Biochemist: The target is an esterase from Porphyromonas cangingivalis: MSPSVSFLVVIMKKILYIHGYNSSSESRTAQVLLAHLGEGFELIHPTFSNDPEEAIPMARRIIREEGVDMVVATSLGGFVALSLRGIPKFVINPSVAPHLTLPNNGYDGDLSGFKRLSKVIWDDIDEAERTNTTGLFGLNDELFSYRDIFSTHYAHVIETEDSHHVLDETITDIVIPHIHSYFGK

The starting design is a 71-residue minibinder: GYTIAELQLILLAYAKKQGAKDGDFVEIVLQVQHRGLSTTKVAEFALDVLKKNPDIPPDEFLKKLEDFMNQ

Predicted complex (target, then binder):
Amino acid sequence: MSPSVSFLVVIMKKILYIHGYNSSSESRTAQVLLAHLGEGFELIHPTFSNDPEEAIPMARRIIREEGVDMVVATSLGGFVALSLRGIPKFVINPSVAPHLTLPNNGYDGDLSGFKRLSKVIWDDIDEAERTNTTGLFGLNDELFSYRDIFSTHYAHVIETEDSHHVLDETITDIVIPHIHSYFGK
Amino acid sequence: GYTIAELQLILLAYAKKQGAKDGDFVEIVLQVQHRGLSTTKVAEFALDVLKKNPDIPPDEFLKKLEDFMNQ
């Protein structure tokens, strides 16, 4: 690599944020990321369908077409993120069994896509994928915790005192510094 | 007794040995956790099956696990 590493730090890094169930581009986490990511970063935070058969291809298309450098995702967005390969990921309280938990949130649609994909997301995780994925788990998550299941496949786990919806401080004091550090800032 | 993590490691070691897909066995672990089943009883059953038939085909092992969990 060239002596232009400091120049590359100036180049815009693109972060794709994938929100949770029944959320949108206007989610609180997206707003906190927008406010605090800082110079040298662009946040791409579209509205995703709750249907993973639509959300996953959309995420892959955005990653390829926009040149996304990292994915940050929450809850059901974490499920979508964990289906992705070849991109660093930071997932917050990921919902890895939506086929089991979404009915408790009033979901009355077809679960077959969730059932199939909840198996597929654990397949073909190589060492690069294992080491470039981080999961953050709130110890007080009132909905679910998949920390132990996640840690058998992924190398990096962070535990906080959060509930399912993490505090703004968790985003500013943990997630954003992780992103900055990953890219040498 | 056995923890969720230990049950998962037992099943994933079998999957690796057999060249089977991890996701099928993670689903078993997810069901144990979600339904509040005895992790210890499921792990002990799994180990007993593997002791008696270490090369059990994956689909047959999954069926035995599912049948045990639905008693």
């Amino acid at each position: 690599m060239s002596p232009s590493v400091s120049f590359l730090v100036v180049i815009m890094k693109k972060i794709l944020y994938i929100h949770g169930y029944n959320s949108s581009s206007e989610s609180r986490t997206a707003q906190v990321l927008l406010a605090h990511l800082g110079e040298g970063f662009e946040l791409i935070h579209p509205t995703f369908s709750n249907d993973p058969e639509e959300a996953i291809p959309m995420a892959r298309r955005i990653i390829r077409e926009e040149g996304v450098d990292m994915v940050v995702a929450t809850s059901l967005g974490g499920f979508v993120a964990l289906s992705l390969r070849g991109i660093p990921k930071f997932v917050i309280n990921p919902s890895v069994a939506p086929h089991l938990t979404l009915p408790n949130n009033g979901y009355d649609g077809d679960l077959s896509g969730f059932k199939r994909l909840s198996k597929v997301i654990w397949d073909d995780i190589d060492e690069a994928e294992r080491t470039n994925t981080t999961g953050l788990f709130g110890l007080n998550d009132e909905l679910f915790s998949y920390r132990d299941i996640f840690s058998t496949h992924y190398a990096h786990v962070i535990e906080t005192e959060d509930s399912h919806h993490v505090l703004d401080e968790t985003i500013t004091d943990i997630v954003i510094p992780h992103i900055h550090s990953y890219f040498g800032k | 007794g056995y923890t969720i993590a230990e049950l998962q490691l037992i099943l994933l070691a079998y999957a690796k040995k057999q060249g089977a897909k991890d996701g099928d066995f993670v689903e078993i672990v997810l069901q144990v956790q979600h339904r509040g089943l005895s992790t210890t009883k499921v792990a002990e059953f799994a180990l007993d099956v593997l002791k008696k038939n270490p090369d059990i085909p994956p689909d047959e092992f999954l069926k035995k696990l599912e049948d045990f969990m639905n008693q």

How does it sit?

Structural biologist: Mostly on its second helix, where Val26, Val29 and Leu30 lie against target Trp122, Ile149, Ala97 and Tyr146. Binder Asp22 and Gly23 make backbone hydrogen bonds to target Asp123, and the first helix reaches target Ile149 and Thr152. All structures are computed rather than measured, and each effect comes from comparing predicted interfaces.

Biochemist: Is predicted binding better after changing binder lysine 21 to aspartate?

Structural biologist: No, far worse, so the starting design stays. This loop lysine rests against target Asp123. Aspartate loses that contact, and binder Asp22 and Gly23 lose their hydrogen bonds, perhaps because the two acids repel.

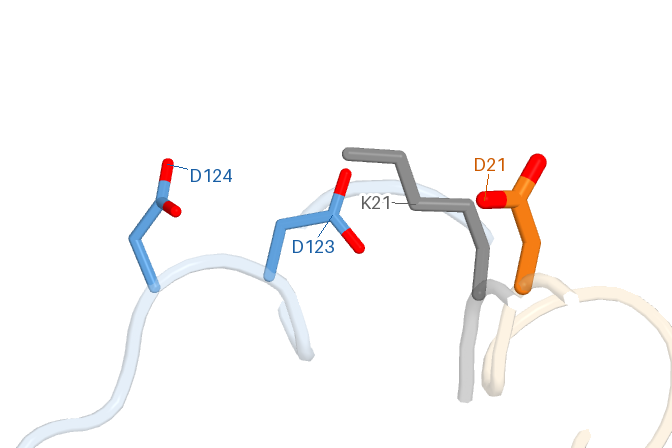
Lysine 21 to aspartate near target Asp123 and Asp124, with the old side chain gray, the new one orange and target residues blue. Throughout, dashed lines are the polar contacts of just the one model drawn; the text follows the consensus of the predictions, so the two can differ.

Biochemist: Might valine 26 to phenylalanine be expected to bind more poorly?

Structural biologist: Yes, much poorer binding is expected. Both side chains touch target Trp122, but binder Lys21 and Asp22 lose contacts with target Asp123. The rigid ring may be too bulky here.

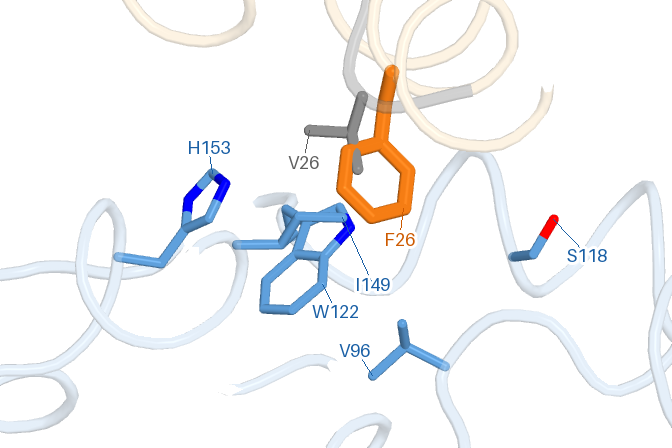
Valine 26 to phenylalanine among target Trp122, Ile149 and His153.

Biochemist: I wonder how valine 26 to isoleucine, with glutamate 27 to histidine, affects recognition.

Structural biologist: Predicted recognition suffers. Isoleucine extends its contacts to target Ile149 and His153, but histidine lacks the glutamate's hydrogen bond to target His99, and the backbone bonds to target Asp123 disappear. Either substitution could be responsible.

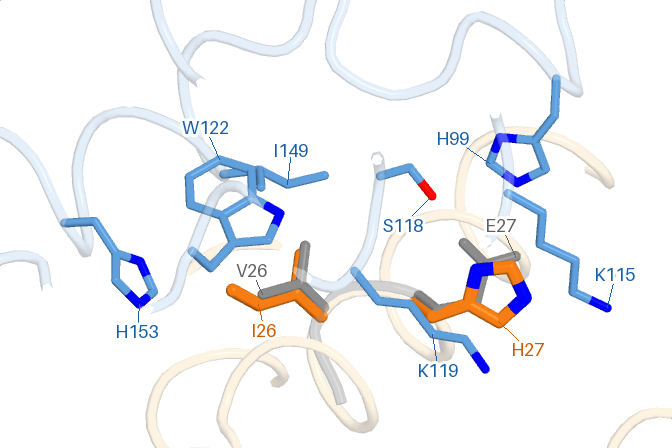
Valine 26 to isoleucine and glutamate 27 to histidine, near target His99, Lys119 and Trp122.

Biochemist: Would alanine 5 to lysine bind less well than the starting design?

Structural biologist: No, it is predicted to bind better, and becomes the best design so far. On the first helix, alanine only grazes target Asp148. Lysine lies against target Asp148 and Thr152 and hydrogen-bonds to Ser151, so length and positive charge seem to suit this polar patch.

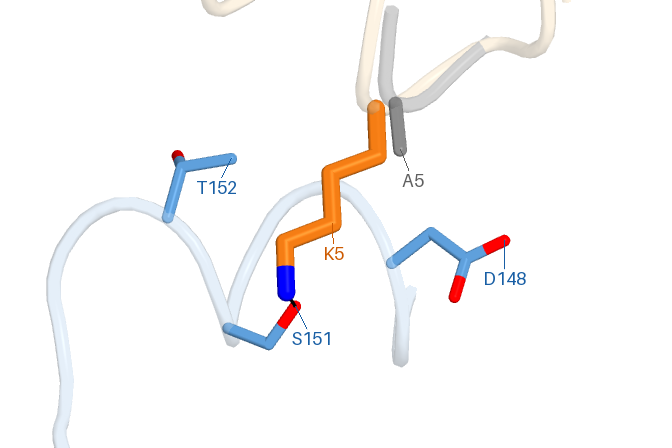
Alanine 5 to lysine beside target Asp148, Ser151 and Thr152.

Biochemist: Is computed binding better after alanine 46 to valine plus lysine 51 to glutamate?

Structural biologist: Not better; essentially unchanged, so neither is kept. Both sit on the binder's third helix, with no lasting target contact before or after.

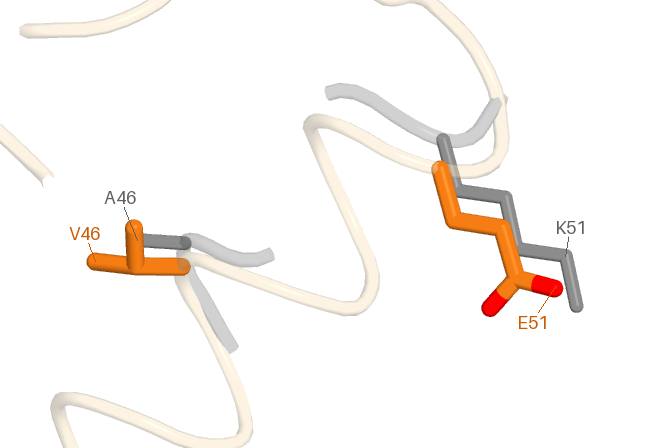
Alanine 46 to valine and lysine 51 to glutamate, with no target residue near enough to draw.

Biochemist: Might valine 26 to methionine weaken binding?

Structural biologist: No, predicted binding is similar, and valine stays. Methionine keeps target Trp122 and adds His153, without a clear benefit. Its flexible chain may fit where phenylalanine's ring does not.

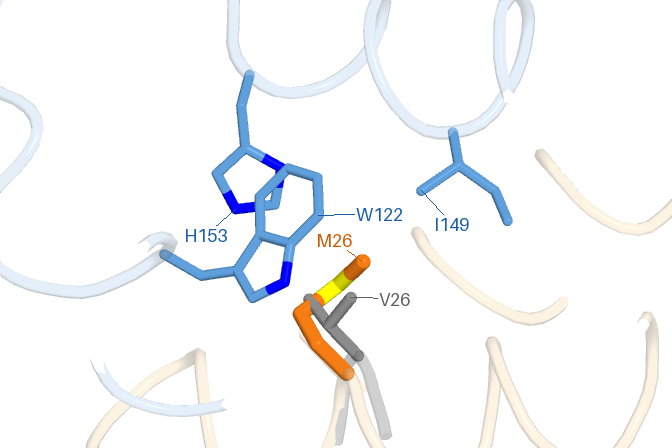
Valine 26 to methionine near target Trp122, Ile149 and His153.

Biochemist: What does lysine 21 to aspartate do to recognition now that the binder carries Lys5?

Structural biologist: Recognition suffers in this model too. In place of lysine's contact, a negative charge sits close to target Asp123, which supports the idea of repulsion.

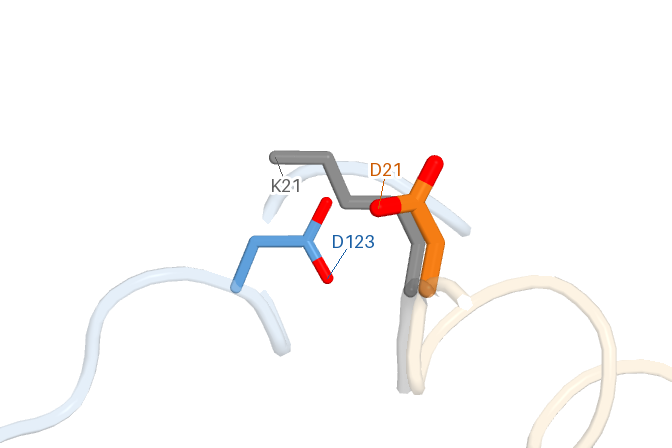
Lysine 21 to aspartate beside target Asp123.

Biochemist: Would leucine 30 to valine bind less well than the best design so far?

Structural biologist: No, about as well by prediction, though it isn't adopted. Leucine nestles against target Ala97, Tyr146 and Ile149, whereas the shorter valine just brushes Ala97, Leu100 and Ile149. The contacts don't explain why so little changes.

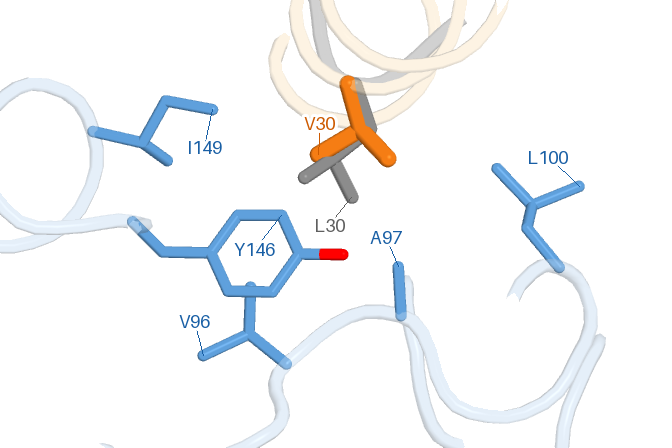
Leucine 30 to valine among target Ala97, Leu100, Tyr146 and Ile149.

Biochemist: Is binding better after isoleucine 4 to phenylalanine and leucine 9 to alanine?

Structural biologist: No, it is predicted to be worse. Position 4 trades hydrophobic target Ile149 for charged Asp148, position 9 lets go of target Thr152, and binder Lys5 loses its hydrogen bond. The first helix may sit less well, through either substitution.

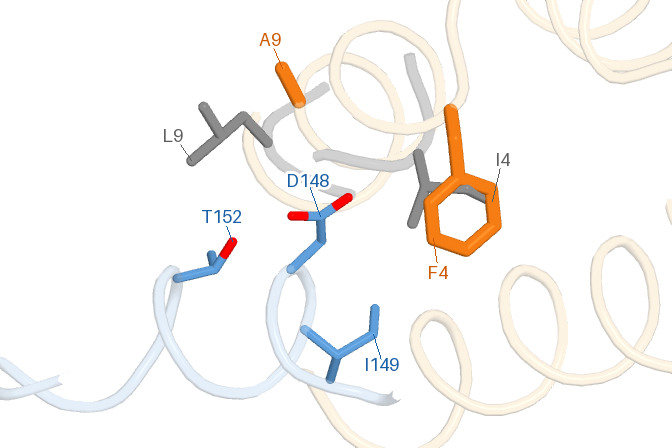
Isoleucine 4 to phenylalanine and leucine 9 to alanine, near target Asp148, Ile149 and Thr152.

Biochemist: Might glutamine 8 to alanine, with valine 26 to methionine, be expected to bind more poorly?

Structural biologist: No, the model has it binding better, making it the best design so far. Glutamine hydrogen-bonds to target Thr152 and the Ile149 backbone, while alanine scarcely reaches Thr152. Methionine again spans target Trp122 and His153, and binder Gln33 gains contact with target Ile149. Since methionine alone changes little, alanine probably contributes, though it may need that partner. Perhaps the glutamine's bonds don't repay the cost of burying a polar group.

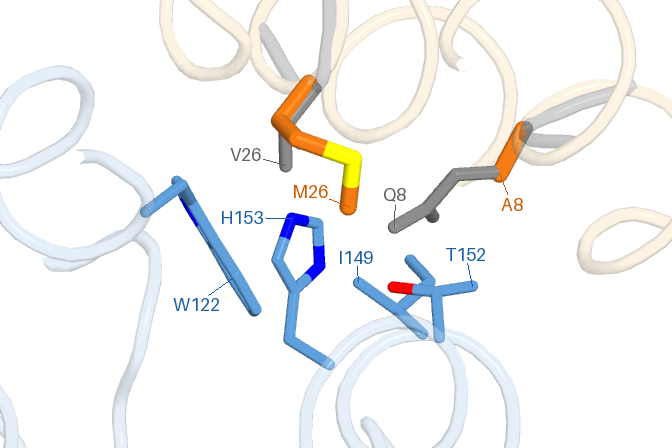
Glutamine 8 to alanine and valine 26 to methionine, near target Trp122, Ile149, Thr152 and His153.

Biochemist: I wonder what aspartate 24 to leucine does to recognition.

Structural biologist: It looks essentially the same in the prediction, so aspartate remains. Its salt bridge to target Lys119 gives way to a glancing contact, while binder Lys21 forms one with target Asp124, possibly compensating.

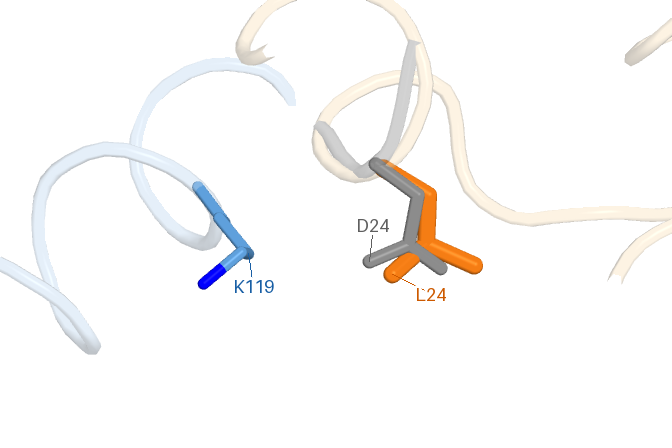
Aspartate 24 to leucine beside target Lys119.

Biochemist: Would leucine 12 to alanine with glutamate 27 to phenylalanine bind less well?

Structural biologist: Yes, far less well, the model predicts. Alanine gives up most of leucine's contact with target His153. Phenylalanine touches target His99 but cannot replace the glutamate's hydrogen bond, and the backbone bonds to target Asp123 vanish. The two substitutions' effects can't be separated.

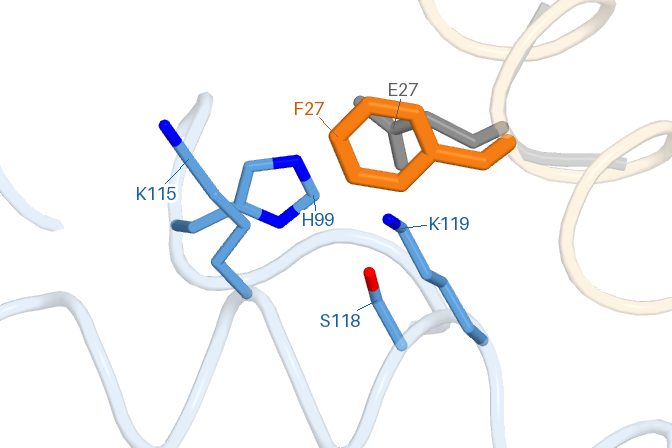
Glutamate 27 to phenylalanine near target His99, Lys115 and Lys119.

Biochemist: Is predicted binding better after lysine 21 to methionine?

Structural biologist: Not better; about the same, and lysine stays. Methionine rests on target Asp123 as lysine does, suggesting that a positive charge is optional here.

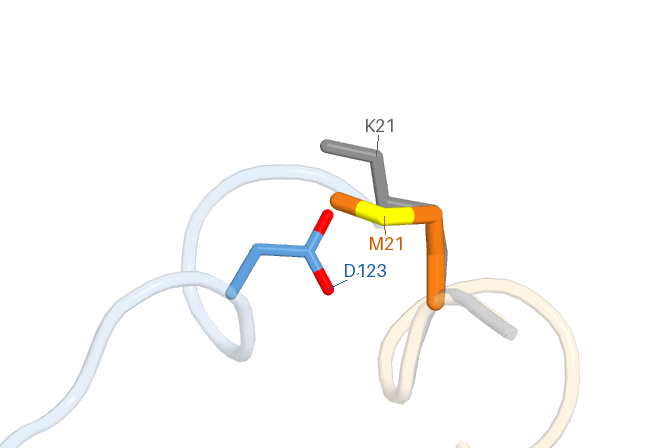
Lysine 21 to methionine beside target Asp123.

Biochemist: Might glutamate 27 to leucine plus leucine 30 to tryptophan bind more poorly?

Structural biologist: Yes, far poorer binding is expected. Position 27 loses target His99, and tryptophan leaves target Tyr146 and Ile149, reaching His99, Leu100 and Ser118 instead. Bulk may be the problem, or the lost hydrogen bond. Every variant replacing Glu27 fares worse, but each carries another substitution.

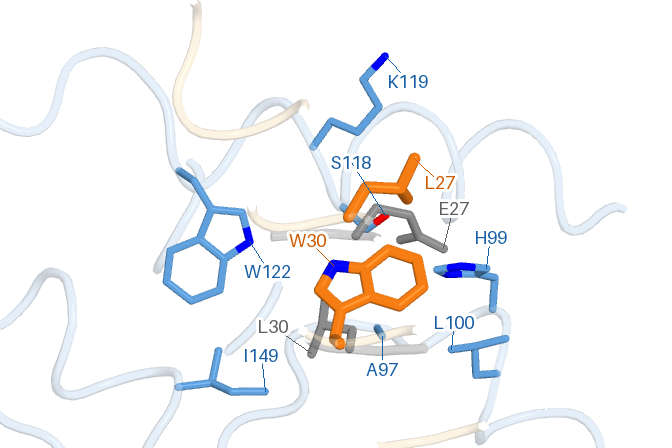
Glutamate 27 to leucine and leucine 30 to tryptophan, near target Ala97, His99, Leu100 and Lys119.

Biochemist: How is recognition affected by isoleucine 4 to glutamine with leucine 12 to arginine?

Structural biologist: It is predicted to suffer. Arginine keeps leucine's contact with target His153 and adds hydrogen bonds to it and the Thr152 backbone, but glutamine largely loses isoleucine's hold on target Ile149. Lost hydrophobic contact may outweigh the new bonds, though neither substitution appears alone.

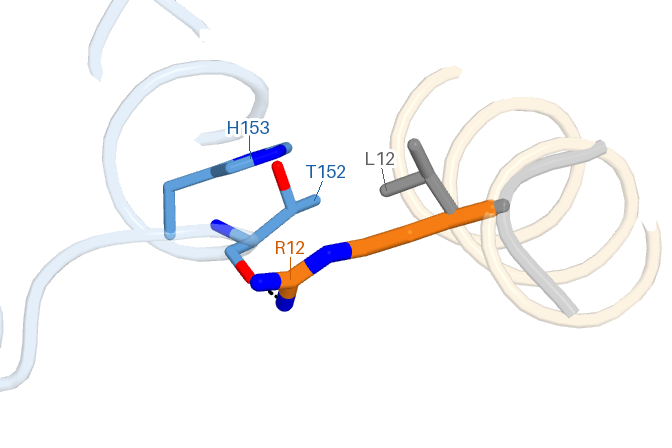
Leucine 12 to arginine beside target Thr152 and His153.

Biochemist: Would leucine 12 to isoleucine with lysine 21 to arginine bind less well than the best design so far?

Structural biologist: No, about as well in the model, and neither is retained. Isoleucine still meets target His153, and arginine forms a salt bridge with target Asp123. That may offset the loss of the backbone bonds from binder Asp22 and Gly23, which evidently isn't always costly.

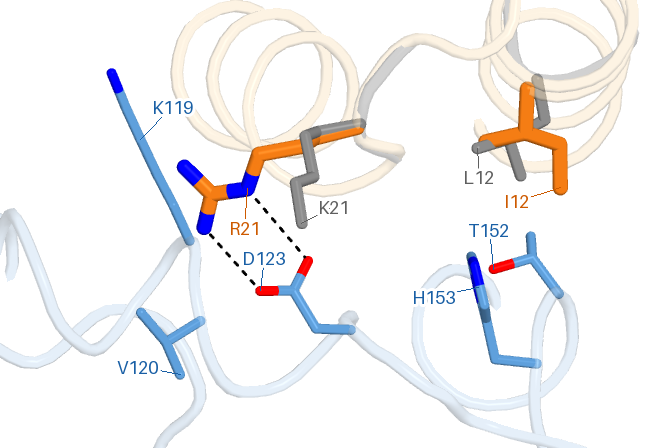
Leucine 12 to isoleucine and lysine 21 to arginine, near target Asp123, Thr152 and His153.

Biochemist: Is binding better after glutamine 33 to asparagine and leucine 50 to isoleucine?

Structural biologist: Not better; the prediction hardly moves, so both are dropped. The shorter asparagine keeps target Ile149 but loses the hydrogen bond to the Ser145 backbone, apparently a dispensable one. Position 50, on the third helix, stays clear of the target.

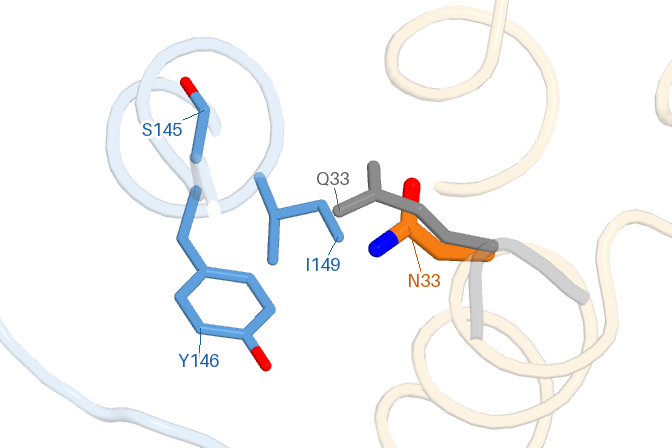
Glutamine 33 to asparagine near target Ser145, Tyr146 and Ile149.

Biochemist: Which design is best overall?

Structural biologist: The one combining alanine 5 to lysine, glutamine 8 to alanine and valine 26 to methionine. It is predicted to bind far better than the starting design, with a confidently modelled interface: GYTIKELALILLAYAKKQGAKDGDFMEIVLQVQHRGLSTTKVAEFALDVLKKNPDIPPDEFLKKLEDFMNQ

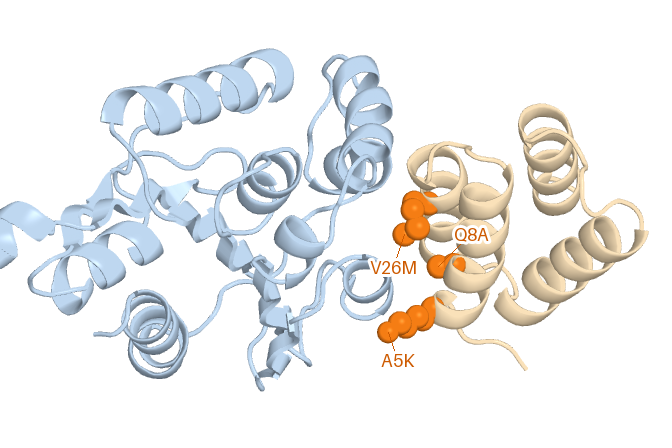
The final complex, with the target pale blue, the binder pale orange and side chains that differ from the start as orange spheres.

Biochemist: What does this target want from a binder?

Structural biologist: The predictions favor a hydrophobic center, with binder Met26, Val29 and Leu30 covering the target surface around Trp122 and Ile149. Alongside, they favor Lys5 reaching target Ser151, and a small residue at binder position 8, at least when paired with Met26. At position 21, lysine or methionine suits target Asp123, next to the backbone bonds from binder Asp22 and Gly23.

On evidence from paired substitutions only, they favor keeping Glu27 for target His99, and aliphatic side chains at binder positions 4 and 12 for target Ile149 and His153. Binder positions 24 and 33 seem more forgiving, as do the third-helix positions tried. Avoid a negative charge at position 21, a bulky ring at 26, and possibly one at 30.